The starting design was a nanobody (VHH) modelled against a DUF3077 domain-containing protein from an unclassified Pseudomonas.

Target sequence: MPLTHLSIPETIKTEAVQILADLENANGLLEMSQLAGVAEGFTRALGCVKALPQAELDTLERVFTSAVSRRMAALRG

Starting nanobody: QVQLVESGGGLVQVGGSLRLSCVVSGSIFGITILGWYRQAPGKRREMVADISSSGGTDYAGSVKGRFTISRDNAKKTSYLQMNNVKPEDTGVYYCRLQSFESYWGQGTQVTVSS

The two are predicted to dock like this:
Amino acid sequence: MPLTHLSIPETIKTEAVQILADLENANGLLEMSQLAGVAEGFTRALGCVKALPQAELDTLERVFTSAVSRRMAALRG
Amino acid sequence: QVQLVESGGGLVQVGGSLRLSCVVSGSIFGITILGWYRQAPGKRREMVADISSSGGTDYAGSVKGRFTISRDNAKKTSYLQMNNVKPEDTGVYYCRLQSFESYWGQGTQVTVSS
């Protein structure tokens, strides 16, 4: 579920891509927790100001959650 | 520690309705996906519905149009409204929370009788 083709404003996309990259490369539980908080704050703020249609916001949330789960599994494994 | 507690299961007649609830307790941070899964006798556990923090929903094809998932973020609760139930809906329904890991409730029995 890459973000590069998501139809959302460029400035939002640029930040989302950076957050995703950070999540995918996190080293350890502390960094994962900090970055998961960043992802949560980002998507909550977008929702609060209604910056994106529901479908795009849902996609971001699910992409970030999936990245967290995948990286956590890799770090345990 | 995170705990999920389901309620609302029981007997329901074919064509009837039932509402399941799942209350999440404990410290949770990050984006969460709340969902409902079910397991019928002799079958694997299957996804029924899930809902993201912002309210985006997905449904299994077999329940779409009959079941509705919702969540109340302030109460840390998800709901599964089951309408027009069929015998095939019989099974144990499990609440799921996906964040860093998957967390599961103990399950609640739903039995559809004719």

No experiment supports the structures or binding outcomes described here; all were computed. Residues are numbered sequentially along each chain, not by an antibody scheme.

The nanobody lay against the target's helices with all three CDRs. In CDR1, F29 rested on target S33, the G30 backbone hydrogen-bonded to E40, I31 packed against A39, E40, E61 and F64, and I33 against R62 and T65. In CDR2, D50 and D58 formed salt bridges with target R62, which also bonded to the G56 backbone, while S52 and S54 hydrogen-bonded around target E61. In CDR3, Q98 and S99 bonded to target S69, F100 occupied a largely hydrophobic patch, and E101 paired with R76. Each variant was made from, and compared with, the best design so far, termed the parent.

## Variant 1

S54D/F100Y was predicted to impair binding severely, and no reliable pose emerged. Binder S54 had hydrogen-bonded to target Q54 and E61, and F100 had packed against target L29, M32, S33, A36, V68 and M72. Aspartate could be repelled by E61, and a tyrosine hydroxyl is costly to bury among nonpolar groups, so either might have been responsible.

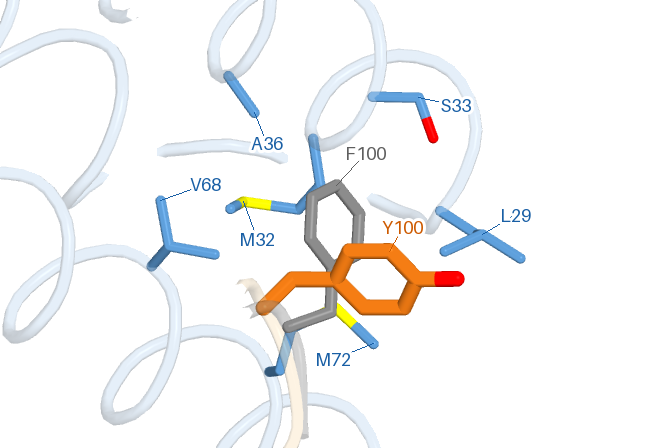
F100Y laid onto the parent's pose near target L29, M32, V68 and M72, with the old side chain gray, the new one orange and target residues blue. Only one of the repeated predictions is pictured each time, with dashes for its possible hydrogen bonds; the description keeps to bonds found in a majority of the models.

## Variant 2

By the model, D50T/S99G was far less likely to bind, and it could not be placed with confidence. Threonine removed the charge that had paired with target R62. Binder S99 had bonded to target S69 through its backbone, which glycine retains, although added flexibility might have loosened the loop.

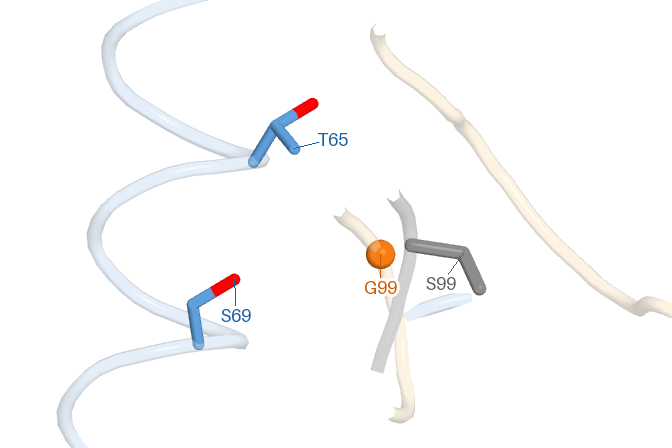
S99G with target T65 and S69.

## Variant 3

Predicted affinity was much lower for D50P/D58N, again without a dependable pose. Both binder aspartates had formed salt bridges with target R62, and neither replacement was charged. Proline might also have distorted the strand at position 50.

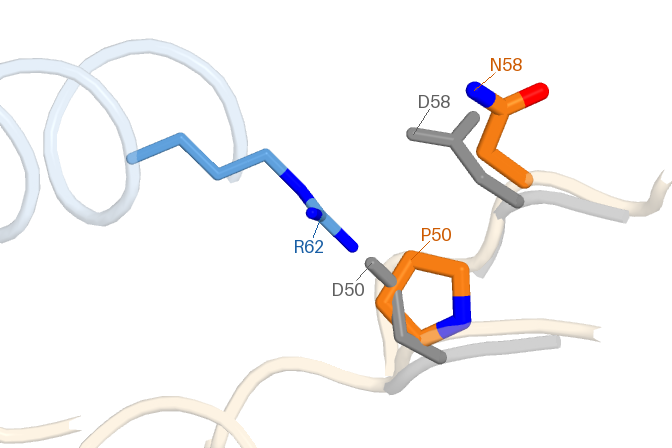
D50P/D58N laid onto the parent's pose beside target R62.

## Variant 4

S53R was predicted to improve binding and became the parent. The serine had only grazed target E61, whereas arginine reached and packed against target R44. This brought two positive charges together, so the contacts explained the gain only in part. Arginines can stack, and the added contact may have outweighed the repulsion.

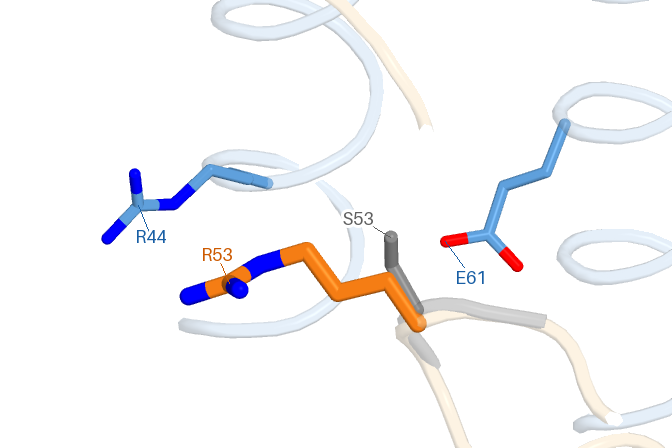
S53R with target R44 and E61.

## Variant 5

S52D/T57V was far inferior by the score and yielded no credible pose. Binder S52 had hydrogen-bonded to target D58 and E61, while T57 had scarcely met R62. The likelier cause was the aspartate, which replaced a hydrogen-bond donor with a negative charge beside two carboxylates.

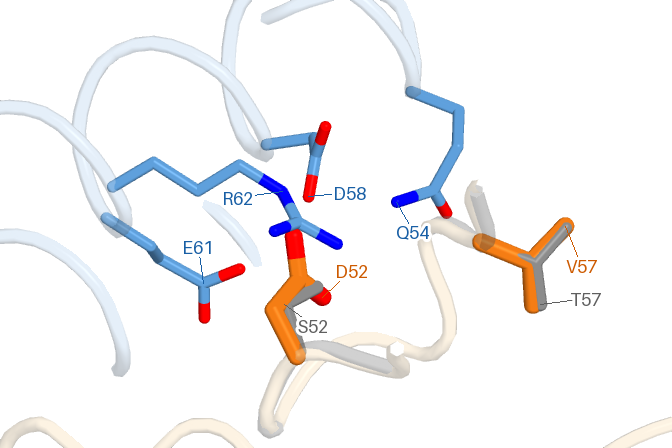
S52D/T57V laid onto the parent's pose near target Q54, D58, E61 and R62.

## Variant 6

S54K was predicted to diminish binding sharply, leaving the pose uncertain. The serine had bonded to target Q54 and E61 and packed against L57. Lysine complements glutamate in charge, but it was probably too long to reproduce these close contacts.

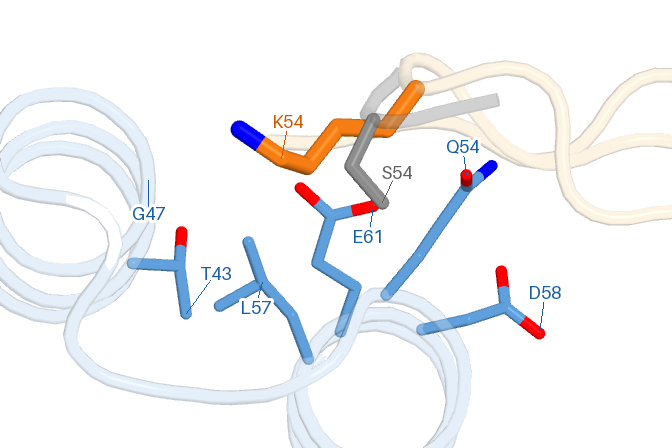
S54K among target T43, Q54, L57, D58 and E61.

## Variant 7

With S52D alone, predicted affinity was much lower and no trustworthy pose was found. The aspartate was therefore sufficient to explain the loss in variant 5, consistent with repulsion from target D58 and E61, to which the serine had bonded.

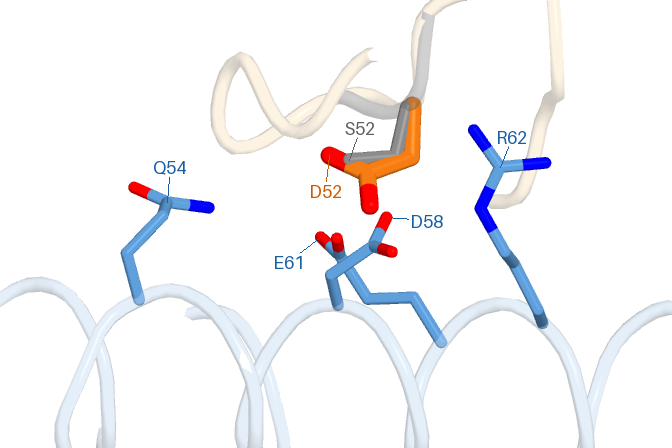
S52D laid onto the parent's pose near target D58, E61 and R62.

## Variant 8

The model rated I31R/F100Y far less likely to bind and gave it no convincing placement. Binder I31 had packed against target A39, E40, T43, E61 and F64, where a long, charged arginine may have fitted poorly. Tyrosine again brought a hydroxyl to the nonpolar patch held by F100. F100Y had now appeared in two heavy losses, but never alone.

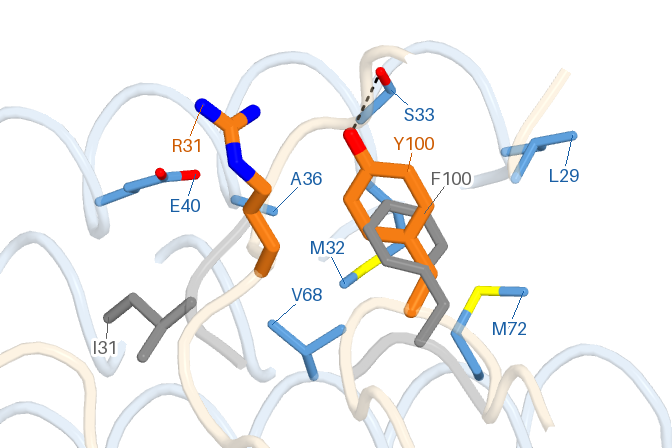
I31R/F100Y with target L29, M32, E40, V68 and M72.

## Variant 9

S52R/R53K was predicted to impair binding greatly, and its pose was unresolved. Arginine removed the hydroxyl that had bonded to target D58 and E61, and lysine lacked the flat guanidinium group available to stack on target R44. Crowding at position 52 was plausible despite the complementary charge, though the two effects were not separated.

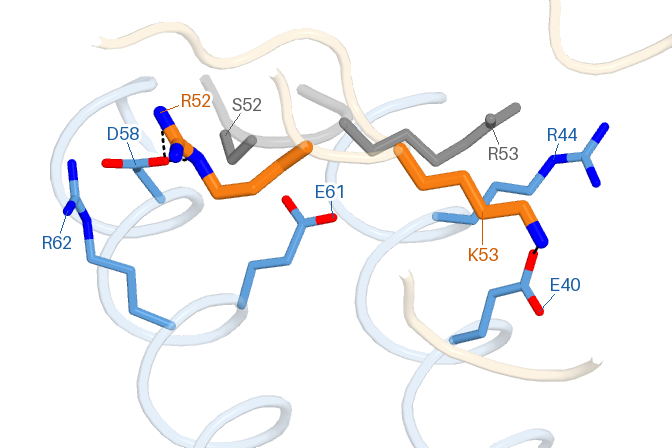
S52R/R53K with target R44, D58, E61 and R62.

## Variant 10

I31Q left predicted affinity essentially unchanged and was not retained. Glutamine still packed against target E40 and E61, met T65 instead of F64, and hydrogen-bonded to T43 and the A39 backbone. The new bonds apparently offset the lost hydrophobic packing, suggesting a site of mixed polarity.

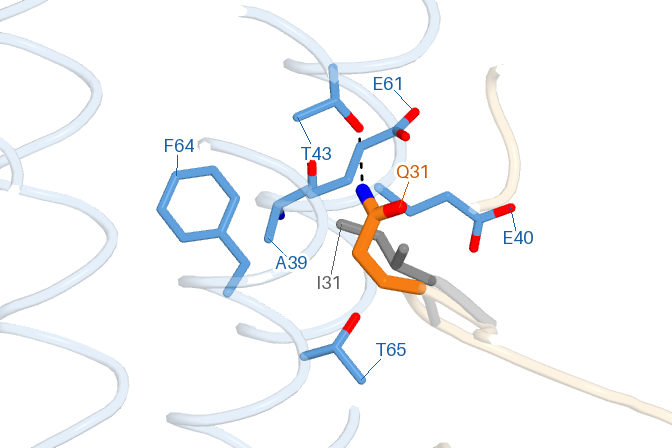
I31Q among target A39, E40, T43, E61, F64 and T65.

## Variant 11

F29L/S52T was superior by the score and became the parent. Binder F29 had only brushed target E40 in the preceding parent, and leucine made no lasting contact. T52 kept the hydrogen bond to target E61, lost that to target D58, and added packing against E61 and R62. Elsewhere, binder I31 gained contact with T65 and the R53 backbone bonded to E61, while the G30 bond to E40 disappeared. Threonine's extra methyl group offered a plausible explanation, but neither substitution was tested alone.

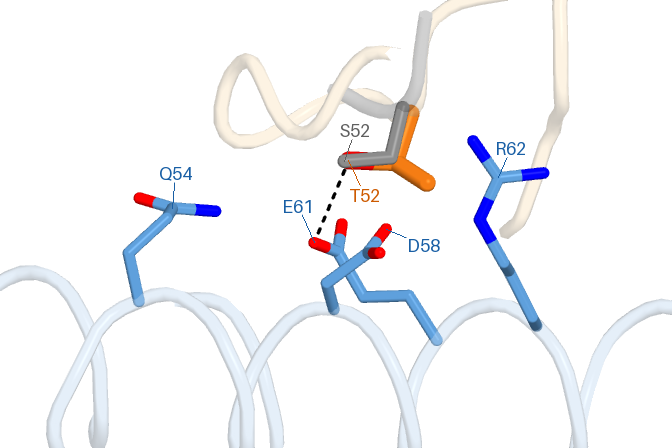
S52T with target Q54, D58, E61 and R62.

## Variant 12

For I31Y/G56N, predicted affinity was far lower. Tyrosine packed against target E40, T43 and E61 but lost F64 and T65. N56 kept the backbone bond to target R62, added another bond to it, and packed against target D58. Although binder Q98 gained packing on S69, three contacts vanished: T52 with E61, R53 with R44, and S54 with Q54. One or both larger side chains may have shifted CDR2.

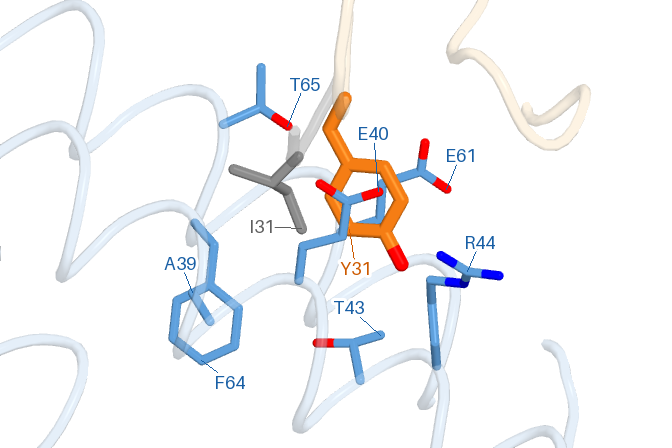
I31Y among target E40, T43, E61, F64 and T65.

## Variant 13

T52Y/S54N was much less likely to bind, by the model, and produced no reliable pose. Both original residues had hydrogen-bonded to target E61 through short side chains. Their replacements could also donate hydrogen bonds but were larger, which again suggested limited room.

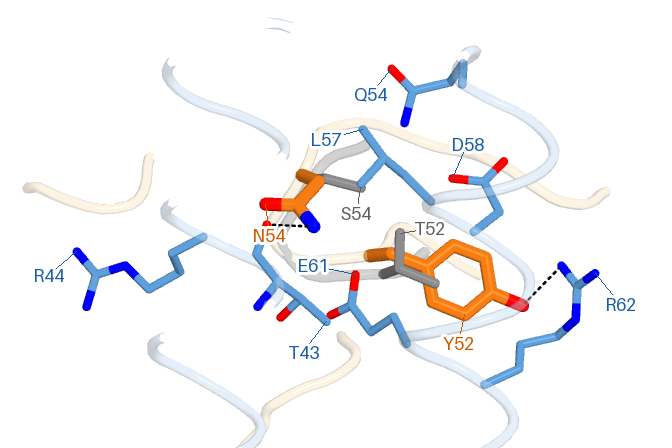
T52Y/S54N with target Q54, L57, D58, E61 and R62.

## Variant 14

D58S scored about level with the parent and was not kept. By this stage binder D58 made only marginal contact with target R62, as did the serine, so its charge appeared dispensable. The binder's G30 backbone regained its bond to E40 without evident benefit.

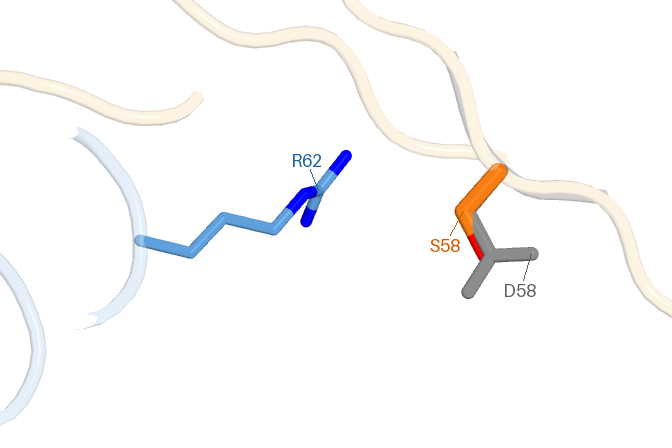
D58S beside target R62.

## Variant 15

I31L/D58N was predicted to boost binding and was adopted as the parent. Leucine kept the packing against target E40, E61 and F64 and exchanged T65 for A39, while N58 remained at the fringe of R62. Binder G30 regained its bond to E40 and T52 bonded to target D58, though the R53 backbone lost its bond to E61. Leucine may have fitted better, but its contribution was not isolated. The tolerance of D58N here pointed toward D50P as the cause of the loss in variant 3, albeit in a different parent.

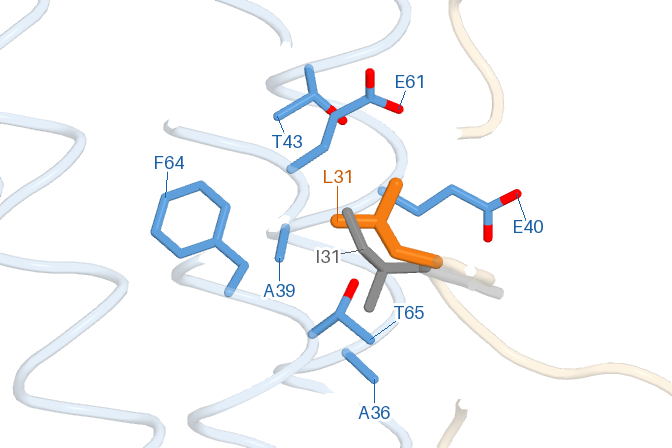
I31L among target A39, E40, E61, F64 and T65.

## Variant 16

By the score, D50N/R53S was greatly inferior. N50 reduced the salt bridge with target R62 to a hydrogen bond, and S53 gave up the packing against R44 while bonding to E61 through its backbone. Binder G30, L31 and S54 also lost contacts with E40, A39 and L57, respectively. Both substitutions probably contributed, since one removed a charge pair and the other reversed an earlier gain.

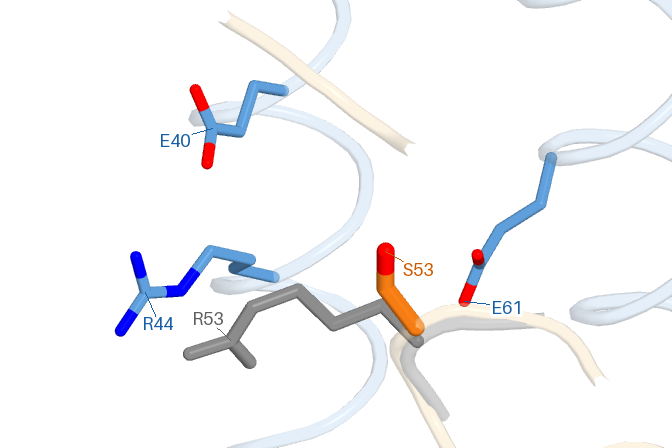
R53S with target E40, R44 and E61.

## The final design and the target's preferences

The best design was variant 15, which carried F29L/I31L/S52T/S53R/D58N. It was far superior to the start by the score, although its interface was predicted with only moderate confidence.

Final nanobody: QVQLVESGGGLVQVGGSLRLSCVVSGSILGLTILGWYRQAPGKRREMVADITRSGGTNYAGSVKGRFTISRDNAKKTSYLQMNNVKPEDTGVYYCRLQSFESYWGQGTQVTVSS

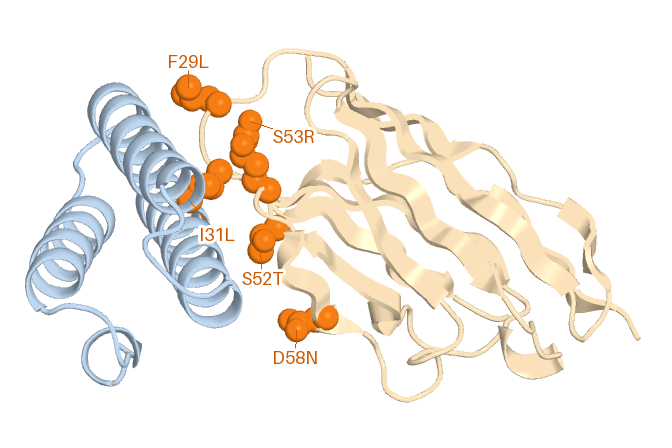
The final complex, with the target pale blue, the binder pale orange and side chains that differ from the start as orange spheres.

The predictions favored small hydroxyl-bearing residues facing target Q54, D58 and E61: threonine or serine at binder position 52 and serine at 54. They also favored arginine at 53 against target R44, despite the like charge, and a medium-sized side chain at 31 against target A39, E40, E61 and F64. Leucine served there in the best design, and glutamine matched isoleucine. Binder position 58 accepted neutral polar residues, and position 29 did not need an aromatic ring.

Aspartate at binder position 50, paired with target R62, and phenylalanine at 100, on the patch around target M32, V68 and M72, also appeared worth preserving. Every variant that replaced either fared far worse, though each carried a second substitution, and the same caveat applied to arginine and tyrosine at 31. The clearest changes to avoid were aspartate at 52 and lysine at 54. Around target E61, the predictions favored compact hydrogen-bond donors over added bulk or charge of either sign.